# Fitting a minibinder to a DUF3515 domain-containing protein

This site on a DUF3515 domain-containing protein mixes two kinds of chemistry. Glutamines, threonines and acidic residues, all comfortable in water, lie among nonpolar isoleucine, valine and proline side chains. A binder has to cover the nonpolar surface while replacing the hydrogen bonds that polar groups lose on burial.

Target sequence: MEAPPRRSDDALPAAERRACERLVADLPDAVGDQPREEVTGDELAAAWGDPPVVLRCGVGSPADFTPLSTCQEINGVLWFVPEGQITDQSADVVATSMGSLPRVEVAVPAALRPPQGILTDLSDALGAQGRTPDPDAPCG

Starting minibinder, 77 residues: QSELDRLKELLKKIEKKLKGKGIPFSKIYKKIEKYKDYAERNKIRTTPQQAFGYVIEPELGLSKKDSEKILKELKKQ

Predicted structure:
């Protein structure tokens, strides 16, 4: 599949790019029983299944994240999801790992809700990587 | 006390308010108990609203209207 375009006005720092490369190389061959698919157009992205779960590493802070935002912590990873997506079963879930760098965005198609199994598998994978705490983006 | 135990306590109060609406609260309580082991193993910390919206609601086949009633009551807590 072709990766969606990035929203990026700033260059990704070299250290974060290298961390993203390592993370993407080590991501699992399946997430939530969805097999990994090839991605073109973004070497820092990964995808599973059809409709695809799409991971992008090295993203900026979500536009709707605020100091009052709450996250769901799964195996040490803080996942922020915009409030309107949590309870709307027709919406995709776009979860962003907060509290550490590089940030990872995971888009889960509405058809694959609930996202918890997928986020758990990815949290395990992210936990296997050395990640730098980001004190400037704590949840809640 | 875990956030899931707190959710269960809140839902028991909500059940009293929504008595007779056909909402399967006993099924909801069973899903919460099953999810507690998974949440402990995966070190999941969550709010009651998040747990309901992410995990409990989708697996129960509740109508959108019934789900909104429960979520509205959870937000009052």
């Amino acid at each position: 599949m072709e990766a969606p375009p990035r929203r990026s006005d700033d260059a990704l720092p070299a250290a974060e790019r290298r961390a993203c490369e390592r993370l993407v190389a080590d991501l699992p061959d399946a997430v939530g029983d969805q097999p990994r698919e090839e991605v073109t157009g973004d070497e820092l992205a990964a995808a599973w299944g059809d409709p695809p779960v799409v991971l992008r590493c090295g993203v900026g802070s979500p536009a709707d994240f605020t100091p009052l935002s709450t996250c769901q912590e799964i195996n040490g990873v803080l996942w922020f999801v915009p409030e309107g997506q949590i309870t709307d079963q027709s919406a995709d879930v776009v979860a962003t790992s907060m509290g550490s760098l590089p940030r990872v965005e995971v888009a889960v198609p509405a058809a694959l809700r609930p996202p918890q199994g997928i986020l758990t598998d990815l949290s395990d994978a992210l936990g296997a990587q050395g990640r730098t705490p980001d004190p400037d983006a704590p949840c809640g | 006390q875990s956030e899931l135990d707190r959710l269960k306590e809140l839902l028991k109060k909500i059940e009293k308010k929504l008595k007779g609406k056909g909402i399967p609260f006993s099924k909801i309580y069973k899903k919460i108990e099953k999810y507690k082991d998974y949440a402990e193993r995966n070190k999941i910390r969550t709010t009651p609203q998040q747990a309901f919206g992410y995990v409990i609601e989708p697996e129960l086949g509740l109508s959108k209207k019934d789900s909104e009633k429960i979520l509205k009551e959870l937000k009052k807590q």

All structures and binding effects described here are computed, not measured.

At the start, the binder's Asn42, Lys43 and Arg45, running from helix 2 into a loop, form backbone hydrogen bonds with target Asn75 and Glu73. Binder helix 3 lies across target Ile86, Gln89 and Gln116, and helix 4 reaches target Thr87. Every swap is in the binder, and each mutant is made from and compared with the baseline, the best design so far.

## The loop and its neighboring helices

Lys43Trp/Arg45Asn is worth a look, because it is predicted to impair binding severely. In the baseline, these loop residues pair their backbones with target Asn75 and Glu73, and Arg45 also rests against Glu73. The mutant cannot be placed reliably on the target, so disruption of that pairing is only a guess.

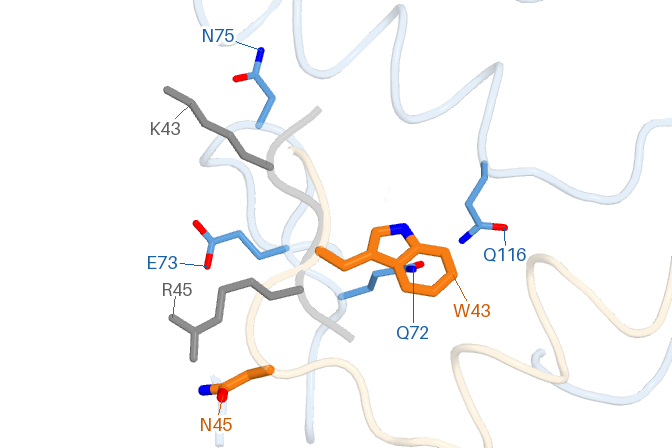
Lys43Trp/Arg45Asn laid onto the baseline pose, with old side chains gray, new ones orange, and target Gln72, Glu73, Asn75 and Gln116 blue. Here and below, any dashes link polar atoms that lie close in one sampled model; the discussion ignores those that don't recur across predictions.

For the Arg45Gln/Pro58Leu mutant, predicted binding deteriorates sharply. It removes a positive charge beside target Glu73 and replaces the helix 3 proline that touches target Gln89. No dependable complex emerges to show which change matters.

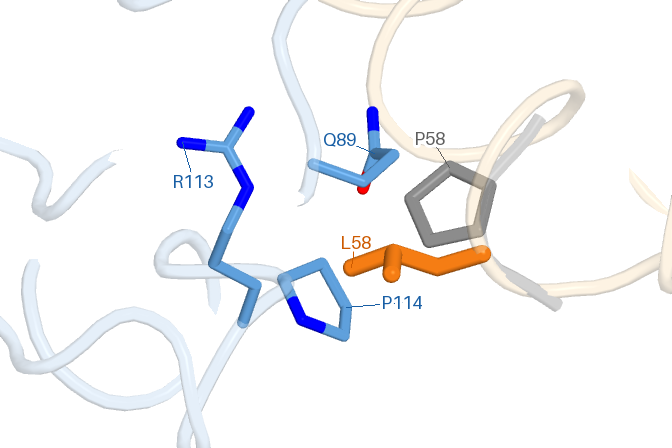
Pro58Leu laid onto the baseline pose, near target Gln89, Arg113 and Pro114.

Arg45Lys/Pro58Ile is expected to impair binding greatly, and its placement is also uncertain. Lysine keeps the charge next to target Glu73, so charge alone does not rescue this pair. Arginine's shape, proline's fit against target Gln89, or both may count.

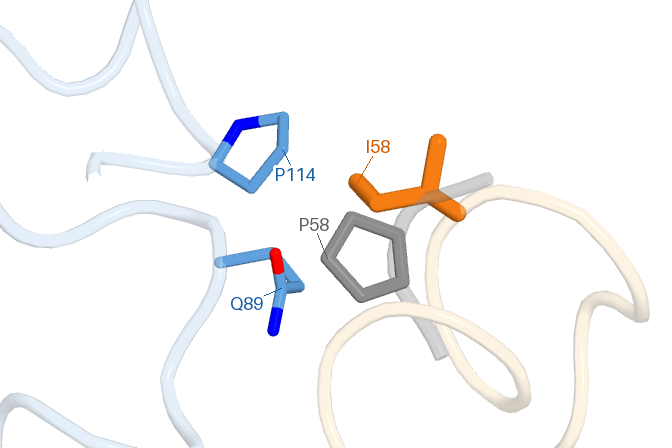
Pro58Ile overlaid on the baseline pose, with target Gln89 and Pro114.

All told, the Arg45Glu/Glu57Tyr mutant is predicted to bind far more weakly. Glu45 could repel target Glu73, while Tyr57 replaces a helix 3 side chain that hydrogen-bonds to target Gln89. Without a trustworthy pose, both explanations remain inferences.

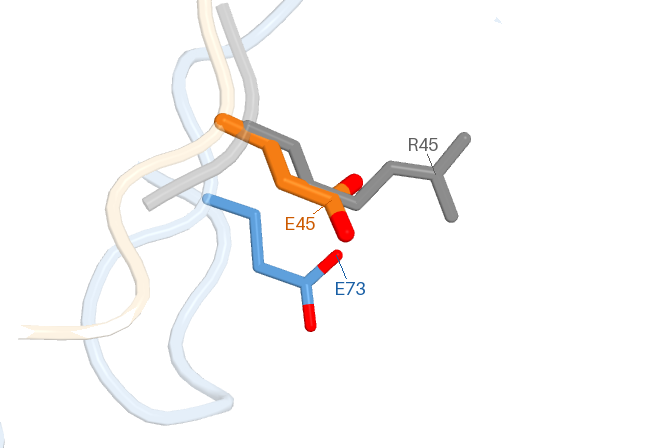
Arg45Glu beside target Glu73.

Gln50Trp/Leu71Asn merits a look, because it hardly moves predicted binding. In helix 3, Gln50 only grazes the target, whereas tryptophan lies against target Gln72, Val81 and Ile86. Asn71 in helix 4 keeps leucine's contact with target Thr87. However, binder Tyr54 loses contact with target Gln72 and Gln116, so the new packing may simply replace old packing.

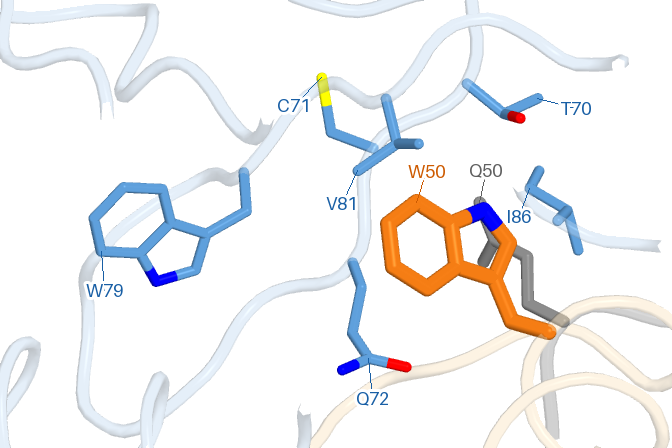
Gln50Trp among target Thr70, Cys71, Gln72, Trp79, Val81 and Ile86.

For the Val55Asn mutant, modelled binding persists about unchanged. This helix 3 position still touches target Gln116, and the new amide adds a hydrogen bond to it. Binder Lys75 gains contact with target Glu83, but Tyr54 and Pro58 lose target Gln116 and Gln89, respectively. A new hydrogen bond may do little more than repay the cost of shedding water.

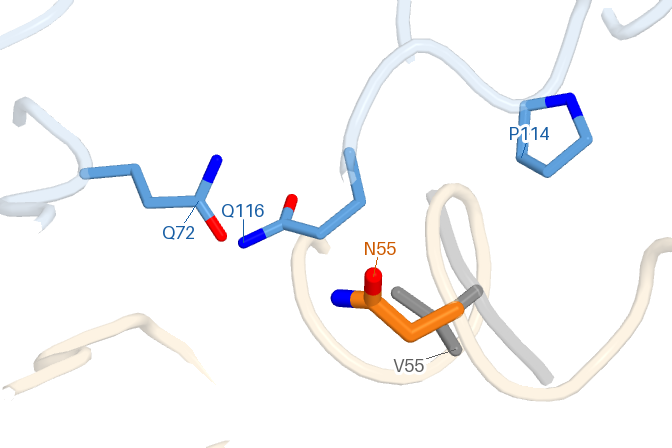
Val55Asn with target Gln72, Pro114 and Gln116.

Arg45Pro/Glu57His is predicted to weaken binding drastically, and it yields no reliable pose. Proline lacks a backbone NH, which could spoil the loop's pairing with target Glu73. Histidine may also fail to reproduce glutamate's hydrogen bond to target Gln89.

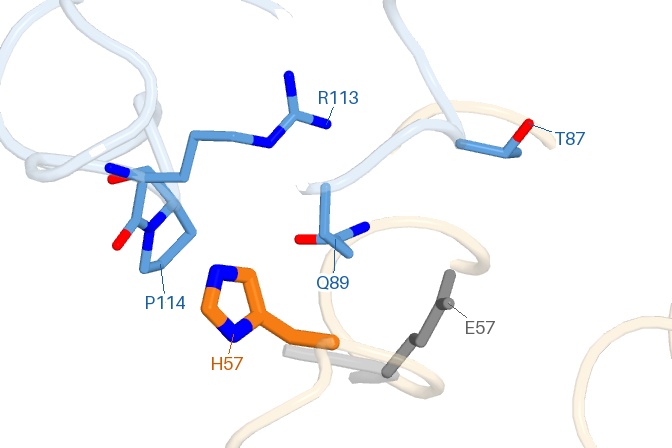
Glu57His laid onto the baseline pose, near target Thr87, Gln89, Arg113 and Pro114.

On balance, the Thr46Ile/Glu59Lys mutant is expected to bind more weakly. Loop residue Thr46 hydrogen-bonds to target Gln72, which an isoleucine side chain cannot do. Glu59 in helix 3 has no steady partner, but its charge reversal could also contribute, and the mutant's contacts are unresolved.

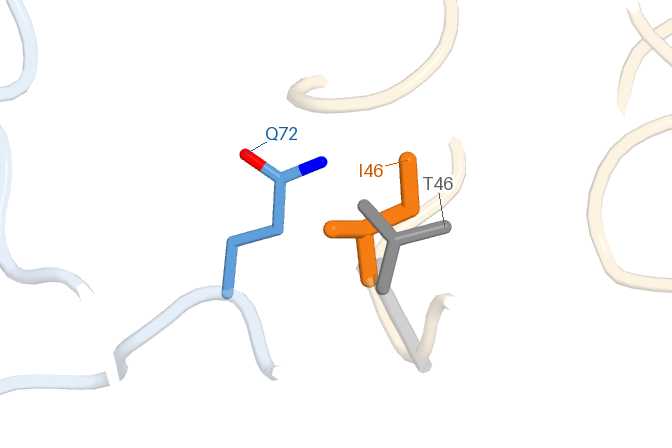
Thr46Ile beside target Gln72.

Asn42Asp/Glu59Arg deserves a look, because it greatly impairs computed binding. At the end of helix 2, Asn42 pairs with the backbone of target Asn75 and leans on target Thr120. A negative charge may be unwelcome against this acidic target, though the second swap and an uncertain pose leave the cause open.

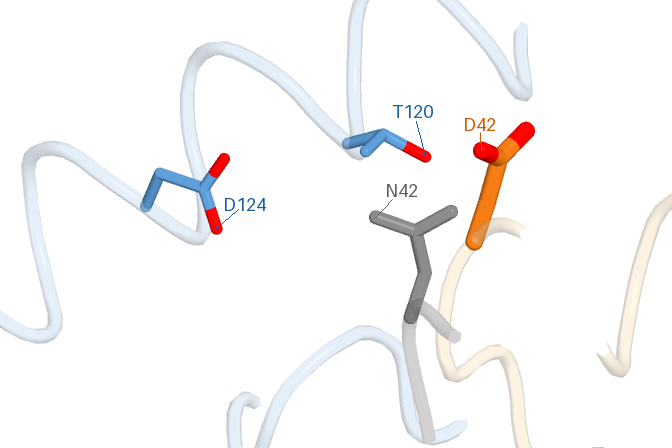
Asn42Asp with target Thr120 and Asp124.

## Around target Gln72 and Ile86

For the Arg45Tyr/Tyr54Thr mutant, predicted binding falls steeply. The baseline is still the starting design, where Tyr54 of helix 3 spans target Gln72, Val81, Ile86, Pro115 and Gln116. Threonine probably covers little of that patch, but Arg45 also leaves its place beside target Glu73, and no credible pose results.

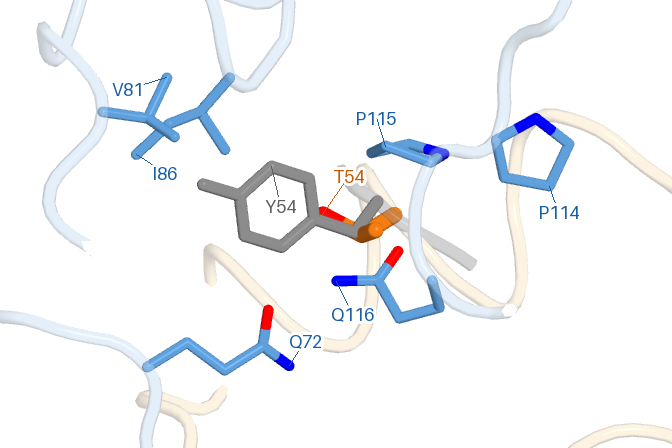
Tyr54Thr overlaid on the baseline pose, facing target Gln72, Val81, Ile86, Pro115 and Gln116.

Tyr54Arg is expected to impair binding severely. This lone swap shows that position 54 matters in itself. The new contacts are unknown, but pressing a charged group against target Val81, Ile86 and Pro115 would plausibly be costly.

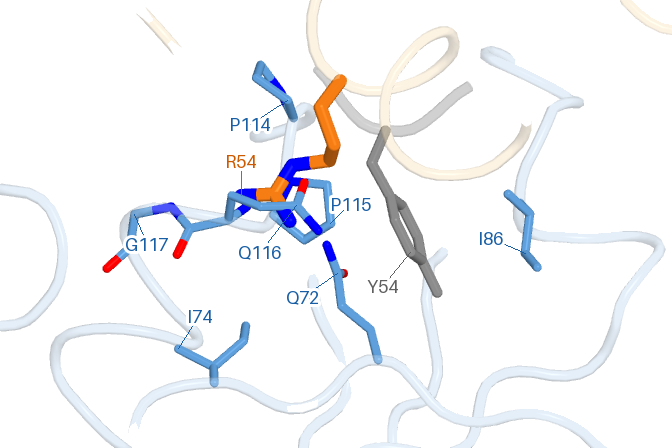
Tyr54Arg laid onto the baseline pose, near target Gln72, Ile74, Ile86, Pro115 and Gln116.

All told, the Thr46Gln mutant is predicted to bind far more strongly. Like threonine, glutamine touches target Gln72 and hydrogen-bonds to it, while binder Ile44, Tyr54 and Pro58 lose some packing. The contacts therefore do not explain the gain, although a longer polar side chain may reach its partner with better geometry. Thr46Gln is carried into the new baseline.

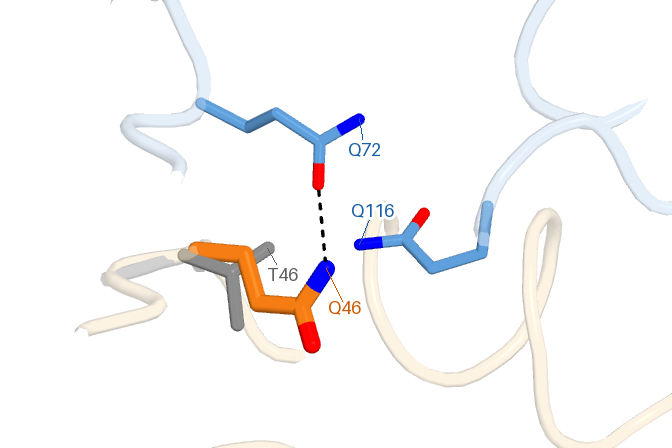
Thr46Gln with target Gln72 and Gln116.

Gln49Leu/Tyr54Leu is worth a look, because it improves predicted binding. In helix 3, Gln49 only brushes target Ile86, whereas Leu49 settles against target Glu83 and Thr87. Leu54 covers less than tyrosine but keeps a nonpolar contact with target Ile86. Binder Glu59 and Lys75 also reach target Pro114 and Thr87, respectively, though Glu57 loses its hydrogen bond to target Gln89. Neither swap can be credited alone, and both join the baseline.

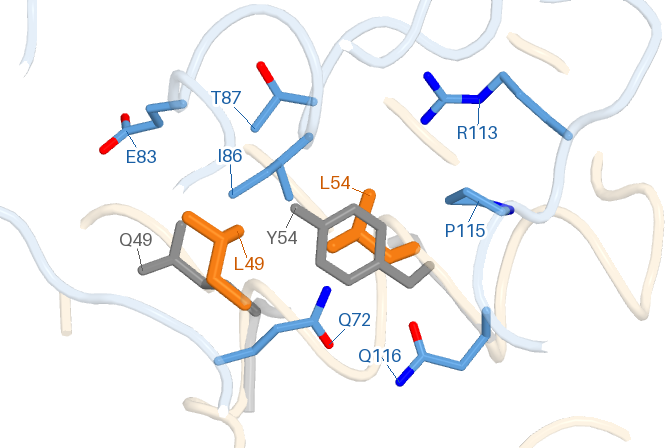
Gln49Leu/Tyr54Leu among target Gln72, Glu83, Ile86, Thr87 and Pro115.

## The target's strand and its helix at Glu83

For the Arg45Gly/Leu49Tyr mutant, computed binding deteriorates. Glycine keeps the backbone hydrogen bond to target Glu73 but gives up the packing and salt bridge that arginine makes there in this baseline. Tyr49 retains leucine's partners and adds target Ile86. The lost arginine contacts or a floppier loop may outweigh that addition, or tyrosine may itself fit poorly.

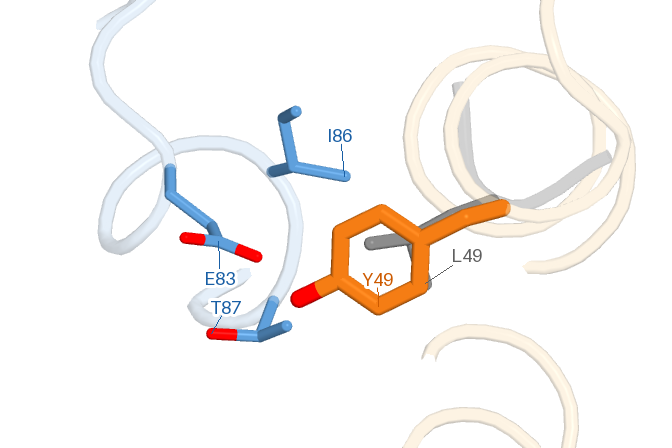
Leu49Tyr against target Glu83, Ile86 and Thr87.

Ile44Lys/Leu49Met is predicted to impair binding greatly. Lys44 in the loop still touches target Ile74, but it brings a charge to what was a nonpolar pairing, a likely penalty. Met49 keeps target Glu83 and loses target Thr87, so either swap could contribute.

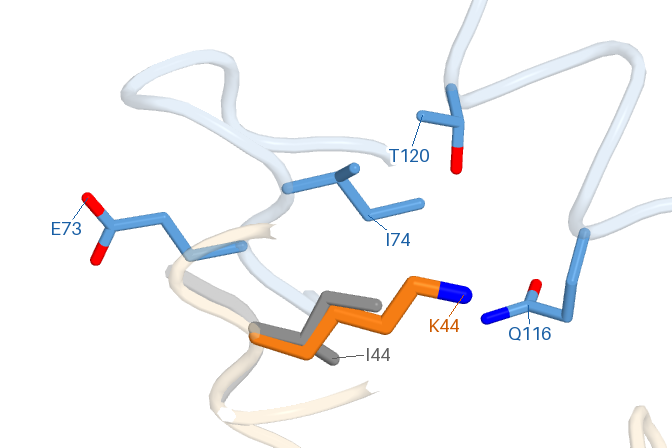
Ile44Lys with target Glu73, Ile74, Gln116 and Thr120.

Overall, the Leu10Glu/Leu49Ile mutant is expected to bind much as the baseline does. Position 10 in helix 1 has no lasting target contact with either side chain. Ile49 only skims target Ile86 and Thr87, while binder Glu57 and Pro58 regain contact with target Gln89, perhaps in compensation. Neither swap is kept.

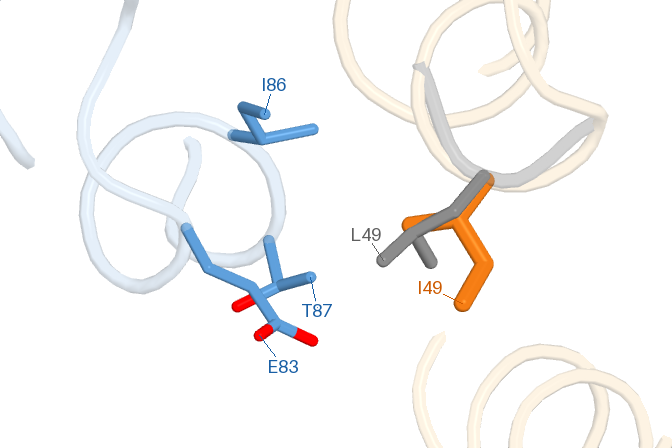
Leu49Ile near target Glu83, Ile86 and Thr87.

## The target's loops at Gln89 and Pro114

Glu57Ala/Glu59Tyr merits a look, because it improves modelled binding. Ala57 largely withdraws from target Gln89, and Tyr59 takes over glutamate's contact with target Pro114. Aromatic rings often stack well on proline, and shedding two negative charges may suit an acidic target, but the swaps are not tested separately. Binder Leu54 and Pro58 gain contact with target Val93 and Arg113, respectively, and binder Lys64 forms a salt bridge with target Asp88. Both swaps are kept.

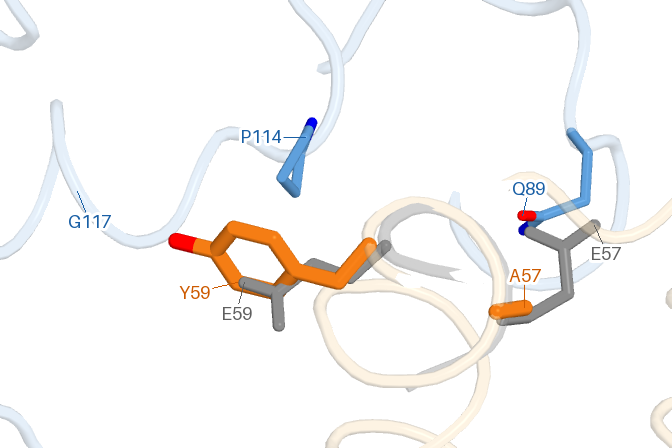
Glu57Ala/Glu59Tyr with target Gln89, Pro114 and Gly117.

## The whole interface

The best design carries Thr46Gln/Gln49Leu/Tyr54Leu/Glu57Ala/Glu59Tyr and is predicted to bind far more strongly than the start.

Final sequence: QSELDRLKELLKKIEKKLKGKGIPFSKIYKKIEKYKDYAERNKIRQTPLQAFGLVIAPYLGLSKKDSEKILKELKKQ

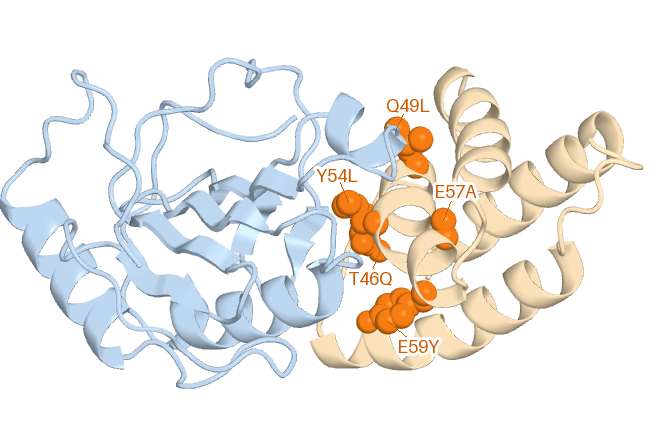
The final complex, with the target pale blue, the binder pale orange and side chains that differ from the start as orange spheres.

The predictions favor a binder that pairs its backbone at positions 42 and 45 with target Asn75 and Glu73, and sets nonpolar Ile44 against target Ile74. Glutamine at 46 is the clearest single gain, and in the final complex it hydrogen-bonds to target Gln72 and Gln116.

Along helix 3, they favor an uncharged, largely nonpolar face: Leu49 on target Glu83 and Thr87, Leu54 on target Ile86, Val93 and Pro115, a small residue at 57, and Pro58 and Tyr59 beside target Pro114. Most of this evidence comes from paired swaps. Binder Tyr38 and Lys64 add polar links to target Thr120 and Asp88, though neither is varied.

The predictions disfavor arginine at 54 and, less directly, new charges at 42 or 44 and a nonpolar residue at 46. Arg45 is safest left alone, since every mutant that replaces it fares worse, although each also carries a second swap. Extra bulk at 50 or an added hydrogen bond at 55 brings no clear predicted gain in the mutants tried.